User: The target is a COQ10 START domain-containing protein from Bacillaceae, annotated as binding coenzyme Q, and the binder is a 94-residue minibinder.

Target sequence: MKIYTMENSLIVNAPISEVWEFFSNPNNLAVLTPPKFKLQFVQEPPSSMLTGQRISYSLSPFPGFRTRWEGEIKEVAKLKRFIDEQQKGPFAYWRHEHLFFHNEEGTEVRDHLQYALPFGAIGTAFHPFVKGKMTEMFTYRNDKVKKIFS

Starting binder: EELFTLEEFKKIAKAFKELVKENEDNEEFDFETLSTLYQMFLIMVSYFLESAENSDDDDDEEEYEEIEEEMFEVLDKFIKLYKKLLKRKLKKKQ

Modelled complex:
């Protein structure tokens, strides 16, 4: 099983407590997802993040293709990081580390994503499309966060 | 723009055909999995048609025709698998 990685980093001109509060509210996932993906929560998540919490939603990354995703929050270290892993969804493996650092310019938010695709050679061949869609999502998220905290 | 190469289209079409064939009698190969796999196949077909439309290289014409024939074979196998899954569900209701 081939494990792919993606990294993302963003400097936000705001105190770490405010940035953490925003990112640690699962409802804000909808705000940070491109509207064309039509994210819908299966069940409204709580407004705060707890270890063991499950979050389920569906989205449409391609016209005519809709998929469900359910993740579990594996760790919450307040103001430092949280980790989610896929329990059900289109990936063979998914582990996303969200890291928060204080610095002179505000708050740095880092993402370390590890994932694998199903269906062997078919999954490998589709990786450029999957990577492209995830890059689009991170770009939208970064731009949106900058506007929110501007 | 990064699409599939002709070699990649050929390999992917063969991979779809083999996967569907290997799972014709797999009881764990449910309708949701088949639907996901079929949607991925249709995405590949869409990119293939775009590649063929944008190609100006006459030397590739025979290769495009070969890959198209492979895609028709894959489509036939998806249809057969959907028929088998439907028949299996109807028998369980009896």
């Amino acid at each position: 099983m081939k494990i792919y990685t993606m990294e993302n980093s963003l400097i936000v001109n705001a105190p770490i407590s405010e940035v953490w509060e925003f990112f640690s509210n699962p409802n804000n996932l909808a705000v940070l997802t491109p509207p064309k993906f039509k994210l819908q929560f299966v069940q409204e998540p709580p407004s705060s993040m707890l270890t063991g919490q499950r979050i389920s939603y569906s989205l449409s990354p391609f016209p005519g293709f809709r998929t469900r995703w359910e993740g579990e929050i594996k760790e919450v270290a307040k103001l430092k990081r949280f980790i989610d892993e896929q329990q059900k969804g289109p990936f063979a493996y998914w582990r996303h580390e969200h890291l928060f650092f204080h610095n002179e310019e505000g708050t740095e938010v880092r993402d370390h994503l590890q994932y694998a695709l199903p269906f062997g050679a078919i999954g490998t061949a589709f990786h450029p499309f999957v990577k492209g869609k995830m890059t689009e999502m991170f770009t939208y998220r970064n731009d949106k966060v900058k506007k929110i905290f501007s | 723009e990064e699409l599939f190469t002709l070699e990649e289209f050929k390999k992917i079409a063969k991979a779809f055909k083999e996967l569907v064939k290997e799972n014709e009698d797999n009881e764990e190969f449910d309708f949701e999995t088949l639907s996901t796999l079929y949607q991925m196949f249709l995405i590949m077909v869409s990119y293939f048609l775009e590649s063929a439309e944008n190609s100006d290289d006459d030397d590739d014409e025979e290769e495009y025709e070969e890959i198209e024939e492979e895609m028709f074979e894959v489509l036939d196998k998806f249809i057969k698998l959907y028929k088998k899954l439907l028949k299996r569900k109807l028998k369980k209701k009896q």

What is the site like?

Reply: It is largely hydrophobic. The target presents Ile122, Ala125, Phe126 and Phe129 on helical segments, and Phe62, Phe65 and Phe119 on loops. The binder meets them with its first two helices and its N-terminal loop. All structures and changes in binding here are computed, and none is confirmed by measurement.

User: What does F16Y/L37Y/M40L do to the starting design? Binder Phe16 rests against target Ile122 and Phe126, Leu37 against Phe119, and Met40 against Phe119 and Phe126.

Reply: Predicted binding is reduced, and the starting design remains the current lead. No reliable bound arrangement emerges, so the new contacts are unknown. The tyrosines may bring hydroxyls into a greasy patch, but no single replacement can be blamed.

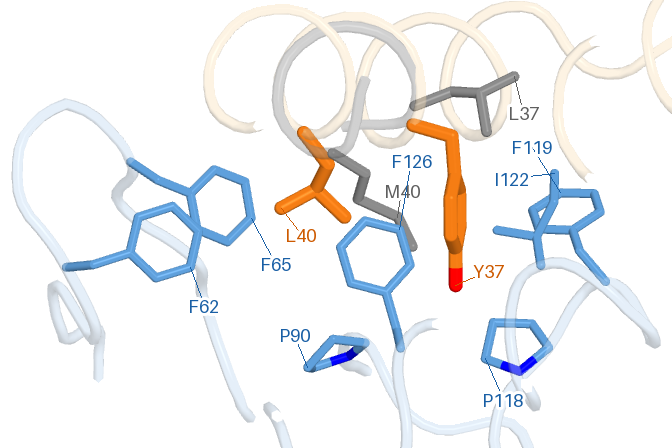
L37Y and M40L near target Phe65, Phe119 and Phe126, with old side chains gray, new ones orange and target residues blue. Dashes in these pictures mark polar contacts in a single prediction; the text counts only contacts that most of the models share.

User: What about F4W/T36V? Phe4, in the binder's loop, touches target Ala125, Phe126 and Phe129, while Thr36 in helix 2 touches Phe65.

Reply: Predicted affinity increases, making this the current lead. Trp4 packs against target Phe126 and hydrogen-bonds to the backbone of Ala125, using a ring NH that phenylalanine lacks. Val36, similar in shape to threonine but nonpolar, meets target Phe119, and binder Ile43 gains Phe129. Either replacement could account for the gain.

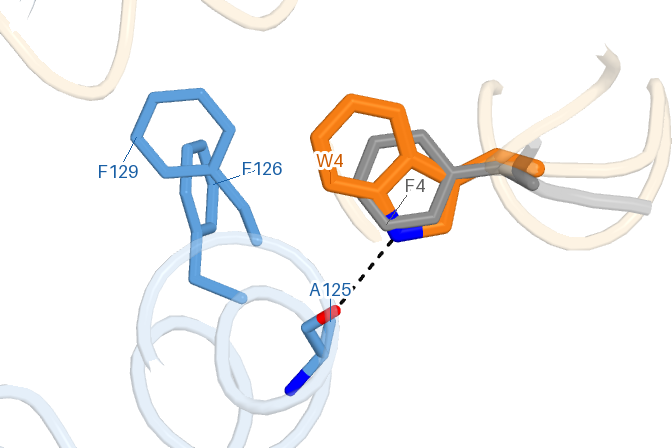
F4W beside target Ala125, Phe126 and Phe129.

User: And L19T? Leu19, in binder helix 1, lies against target Phe119 and Ile122.

Reply: This design is superior by the score and becomes the current lead. The smaller Thr19 keeps target Ile122 but lets go of Phe119. It may ease crowding, though the contacts alone do not explain the improvement.

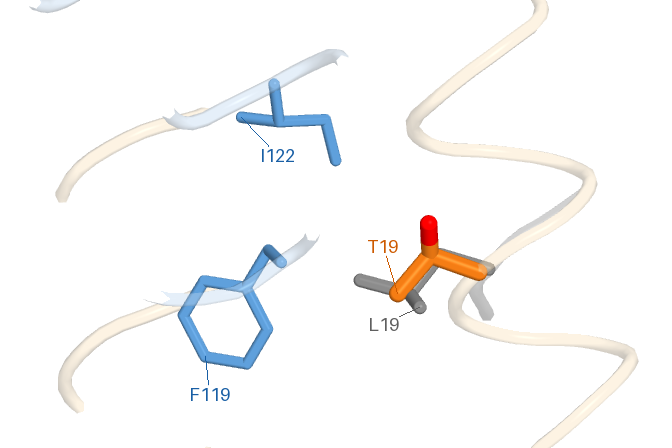
L19T beside target Phe119 and Ile122.

User: How does Y38N/Y47E fare? Both sit in binder helix 2, where Tyr38 has no stable target contact and Tyr47 leans on target Phe129.

Reply: The pair is predicted to be harmful and is dropped. Neither new residue holds a target contact. Glutamate is a poor partner for a phenyl ring, so losing the packing against Phe129 is a plausible cause, although Asn38 could also weaken the helix.

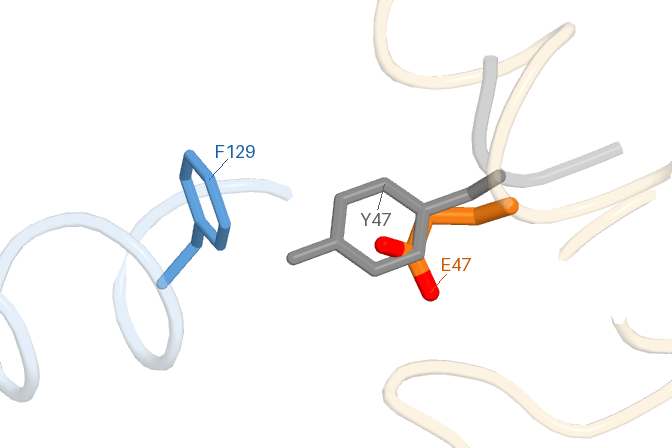
Y47E near target Phe129.

User: What happens with K91A/K92A? These lysines in binder helix 3 make no lasting contact with the target.

Reply: Predicted binding is essentially unchanged, so the current lead stays. The alanines make no contact either, and these charges seem to matter little to the interface.

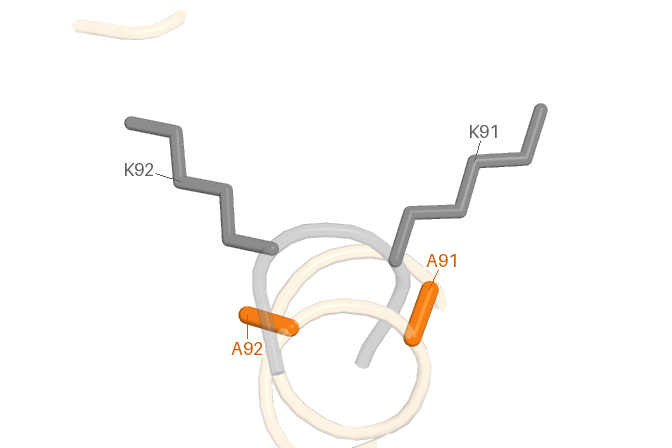
K91A and K92A, with no target residue close enough to draw.

User: Then E27P/M40L? Binder Glu27 is in a loop and does not engage the target, while Met40 in helix 2 contacts target Phe119 and Phe126.

Reply: These replacements are predicted to be harmless, but bring no clear gain and are not kept. Pro27 stays off the target, and Leu40 reaches the same phenylalanines as methionine. Leucine thus looks like an adequate substitute, which points toward the tyrosines as the trouble in F16Y/L37Y/M40L.

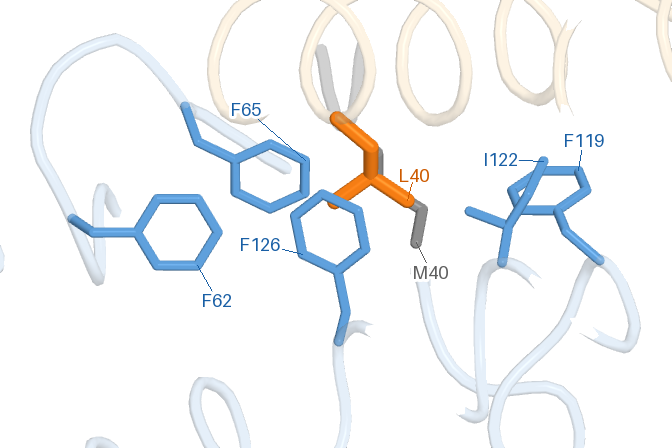
M40L among target Phe62, Phe65, Phe119, Ile122 and Phe126.

User: What of F16L/T19I/E32K? Binder Phe16 touches target Ile122 and Phe126, Thr19 touches Ile122, and Glu32 in helix 2 grazes Arg68 and Lys88.

Reply: Predicted affinity decreases, and the current lead stands. Leu16 and Ile19 both contact target Ile122, but Leu16 misses Phe126. Binder Trp4 picks up Phe129, while Val36 loses a contact it has with target Pro90 in the current lead. Lys32 has no steady partner and may be repelled by the target's positive side chains. That repulsion and the missing aromatic ring are both plausible causes.

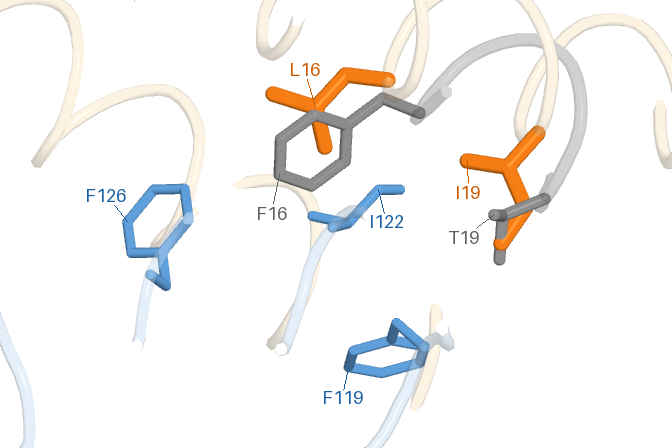
F16L and T19I beside target Phe119, Ile122 and Phe126.

User: What does L37A do? Leu37, in binder helix 2, sits against target Phe119.

Reply: Predicted affinity holds about level, and the replacement is not adopted. Ala37 still touches target Phe119, and binder Phe29 now does too, perhaps making up for the lost bulk.

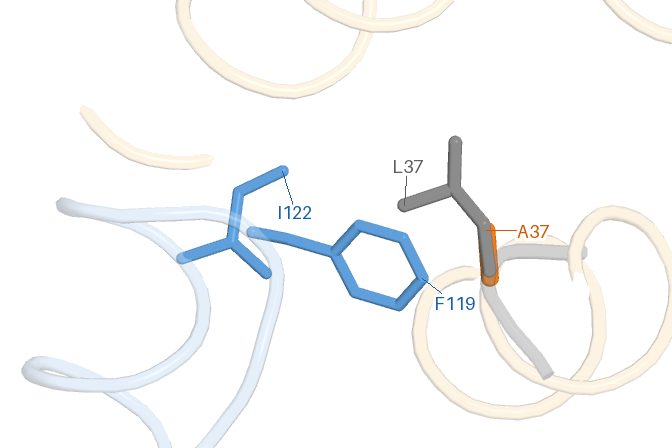
L37A near target Phe119 and Ile122.

User: And V36W/M44L? Binder Val36 contacts target Pro90 and Phe119, while Met44, further along helix 2, only brushes Phe126.

Reply: The design is about equal by the score, so the current lead remains. Trp36 keeps valine's partners, Leu44 still only skims target Phe126, and binder Ser46 gains Phe62. Position 36 appears to have room for a large ring, with no evident reward.

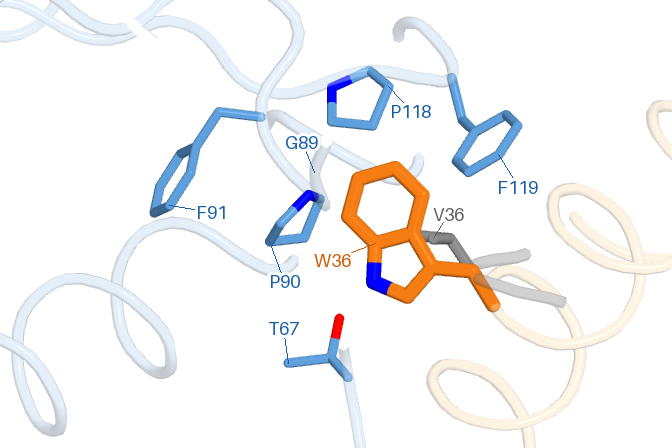
V36W near target Thr67, Pro90, Phe91 and Phe119.

User: How about Q39K? In the current lead, Gln39 in binder helix 2 lies on target Phe65 and hydrogen-bonds to the backbone of Arg66.

Reply: This replacement is predicted to be harmful and is discarded. Lys39 retains target Phe65 but not the hydrogen bond, and binder Val36 loses Pro90. Glutamine's neutral amide can both donate and accept hydrogen bonds, which probably suits this backbone better than a charged amine.

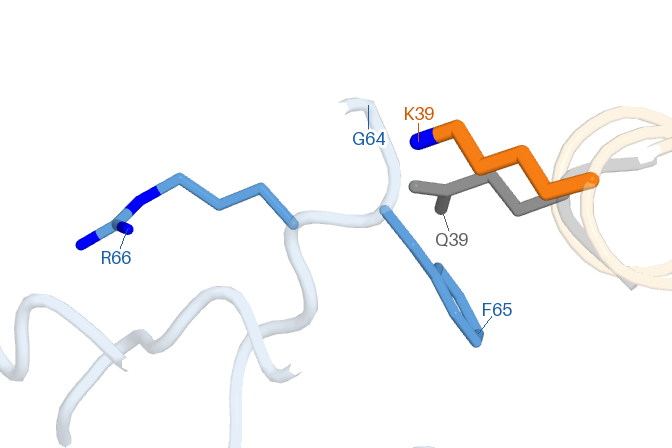
Q39K beside target Gly64, Phe65 and Arg66.

User: What comes of A15T/E32I/M44R? Ala15 in binder helix 1 touches target Ile122, Glu32 is just within reach of Arg68 and Lys88, and Met44 grazes Phe126.

Reply: Predicted binding is greatly reduced, and none of these is kept. With no dependable model of the complex, the reasons are guesses. Thr15 might crowd target Ile122, Ile32 removes a negative charge near positive ones, and Arg44 puts a charge beside the hydrophobic patch.

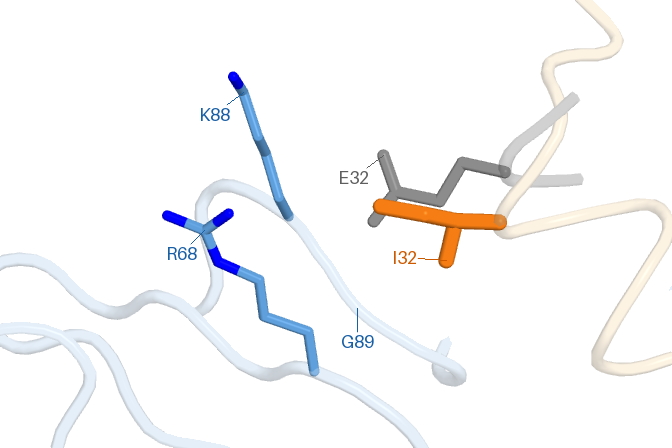
E32I near target Arg68, Lys88 and Gly89.

User: What about F16W/Y47W? Binder Phe16 meets target Ile122 and Phe126, and Tyr47 meets Phe129.

Reply: The design is inferior by the score, leaving the current lead in place. Both tryptophans keep the old partners, and Trp47 adds target Phe126, but binder Ala15 loses Ile122. The larger rings may push helix 1 out of its close fit.

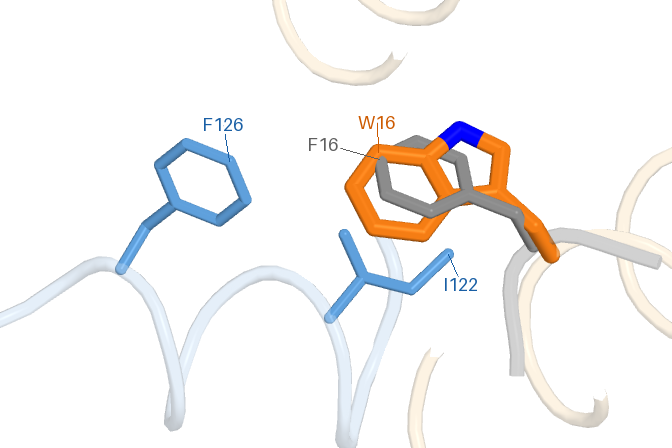
F16W beside target Ile122 and Phe126.

User: And M40V? Binder Met40 spans target Phe119 and Phe126.

Reply: Predicted affinity decreases, so methionine stays. Val40 touches only target Phe126, and binder Val36 loses Pro90. Valine is probably too short to bridge the rings as methionine and leucine do.

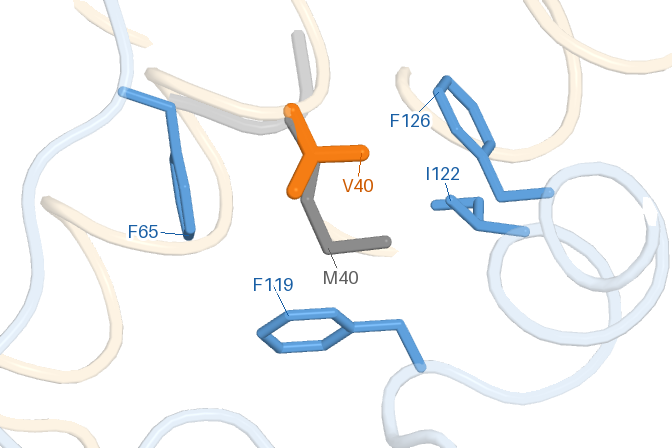
M40V among target Phe65, Phe119, Ile122 and Phe126.

User: How does L3M/E32D/M40L fare? Leu3 in the binder's N-terminal loop contacts target Pro128 and Phe129, Glu32 skims Arg68 and Lys88, and Met40 touches Phe119 and Phe126.

Reply: Predicted binding is improved, and this becomes the current lead. Leu40 keeps both rings and adds target Phe65, which binder Val36 also gains. Asp32 stays faintly in touch with target Lys88, Met3 makes no stable contact, and binder Ile43 loses Phe129. Closer packing around Phe65 may explain the gain, but M40L showed no benefit alongside E27P, so it cannot take the credit alone.

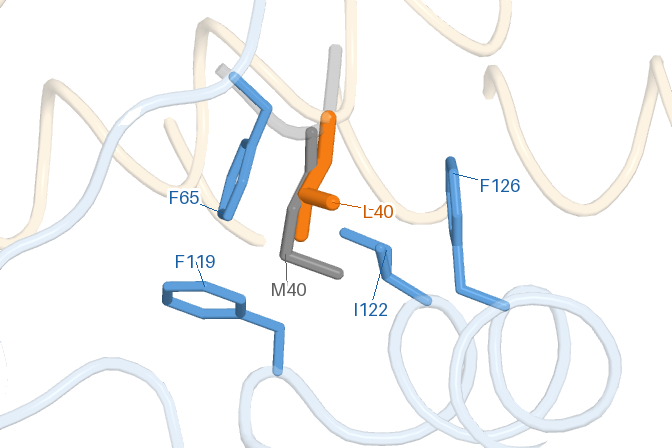
M40L among target Phe65, Phe119, Ile122 and Phe126.

User: What does Q39P/L40T do? Binder Gln39 has its contact with target Phe65 and its bond to the Arg66 backbone, while Leu40 touches Phe65, Phe119 and Phe126.

Reply: Predicted binding is reduced, and the current lead is retained. Pro39 touches target Phe62 and Phe65 without the hydrogen bond, and Thr40 holds only Phe126. Binder Tyr38 and Leu42 take over Phe65 from Val36 and Ile43, and Ile43 regains Phe129. Proline may distort helix 2, while threonine, like valine, seems too short.

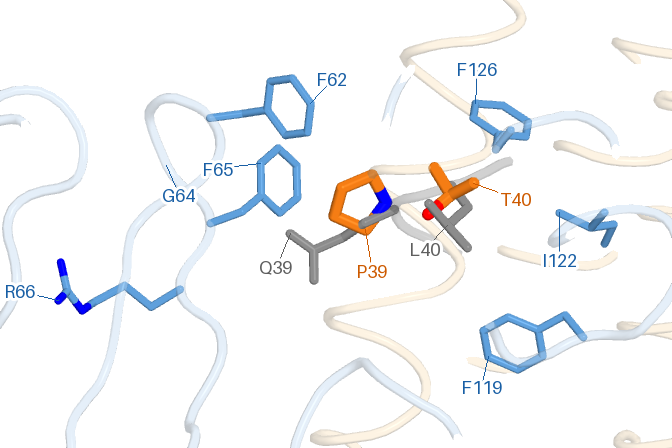
Q39P and L40T near target Phe62, Phe65, Arg66, Phe119 and Phe126.

User: And T33D/E62K/K92A? Thr33 in binder helix 2 rests on target Phe119, while binder Glu62 and Lys92 in helix 3 have no steady target contacts.

Reply: Predicted binding is practically unchanged, and these are not carried forward. Asp33 only brushes target Lys88 and Phe119, while binder Thr19 now reaches Phe119, possibly compensating. The new helix 3 residues stay off the target.

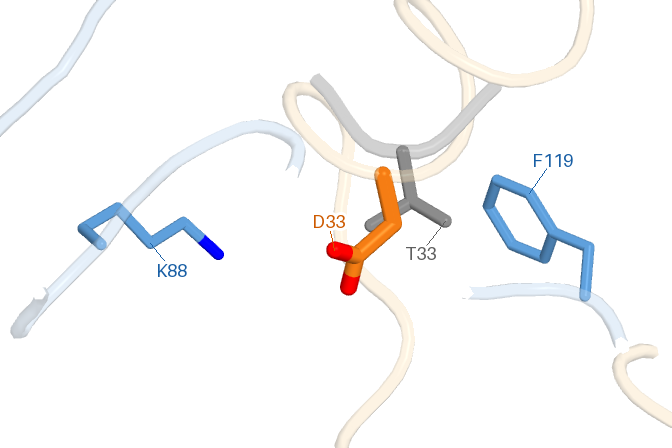
T33D near target Lys88 and Phe119.

User: Which design is best overall?

Reply: It is the one carrying L3M/F4W/L19T/E32D/T36V/M40L. Its predicted binding is greatly improved over the start, and its interface is modelled with confidence.

Final binder: EEMWTLEEFKKIAKAFKETVKENEDNEEFDFDTLSVLYQLFLIMVSYFLESAENSDDDDDEEEYEEIEEEMFEVLDKFIKLYKKLLKRKLKKKQ

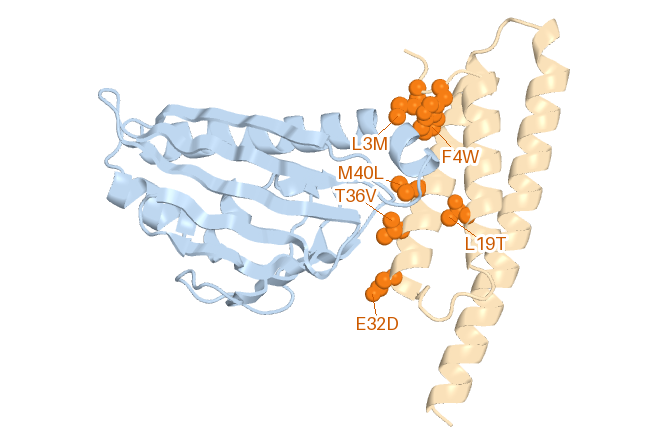
The whole final complex, with the target pale blue, the binder pale orange and side chains that differ from the start as orange spheres.

User: So what does this target want from a binder?

Reply: The predictions favor well-fitted hydrophobic side chains backed by hydrogen bonds to the target's backbone. On binder helix 2, Val36, Leu40 and Ile43 cover target Phe62, Phe65, Pro90, Phe119 and Phe126. Position 40 does best with a nonpolar side chain as long as leucine or methionine. Binder Gln39 bonds to the backbone of target Arg66, and Trp4 to that of Ala125.

On binder helix 1, Ile12 covers target Ala125, Ala15 and Phe16 meet Ile122, and threonine is favored over leucine at 19. More tentatively, since these positions only change in combination, the predictions favor a small residue at binder position 15, phenylalanine at 16, an acid at 32 and tyrosine at 47. Alanine is tolerated at 37, and the helix 3 replacements matter little.

They argue against short branched residues at binder position 40, lysine or proline at 39 and, less certainly, charges at 44 or 47 and extra bulk at 16 or 37.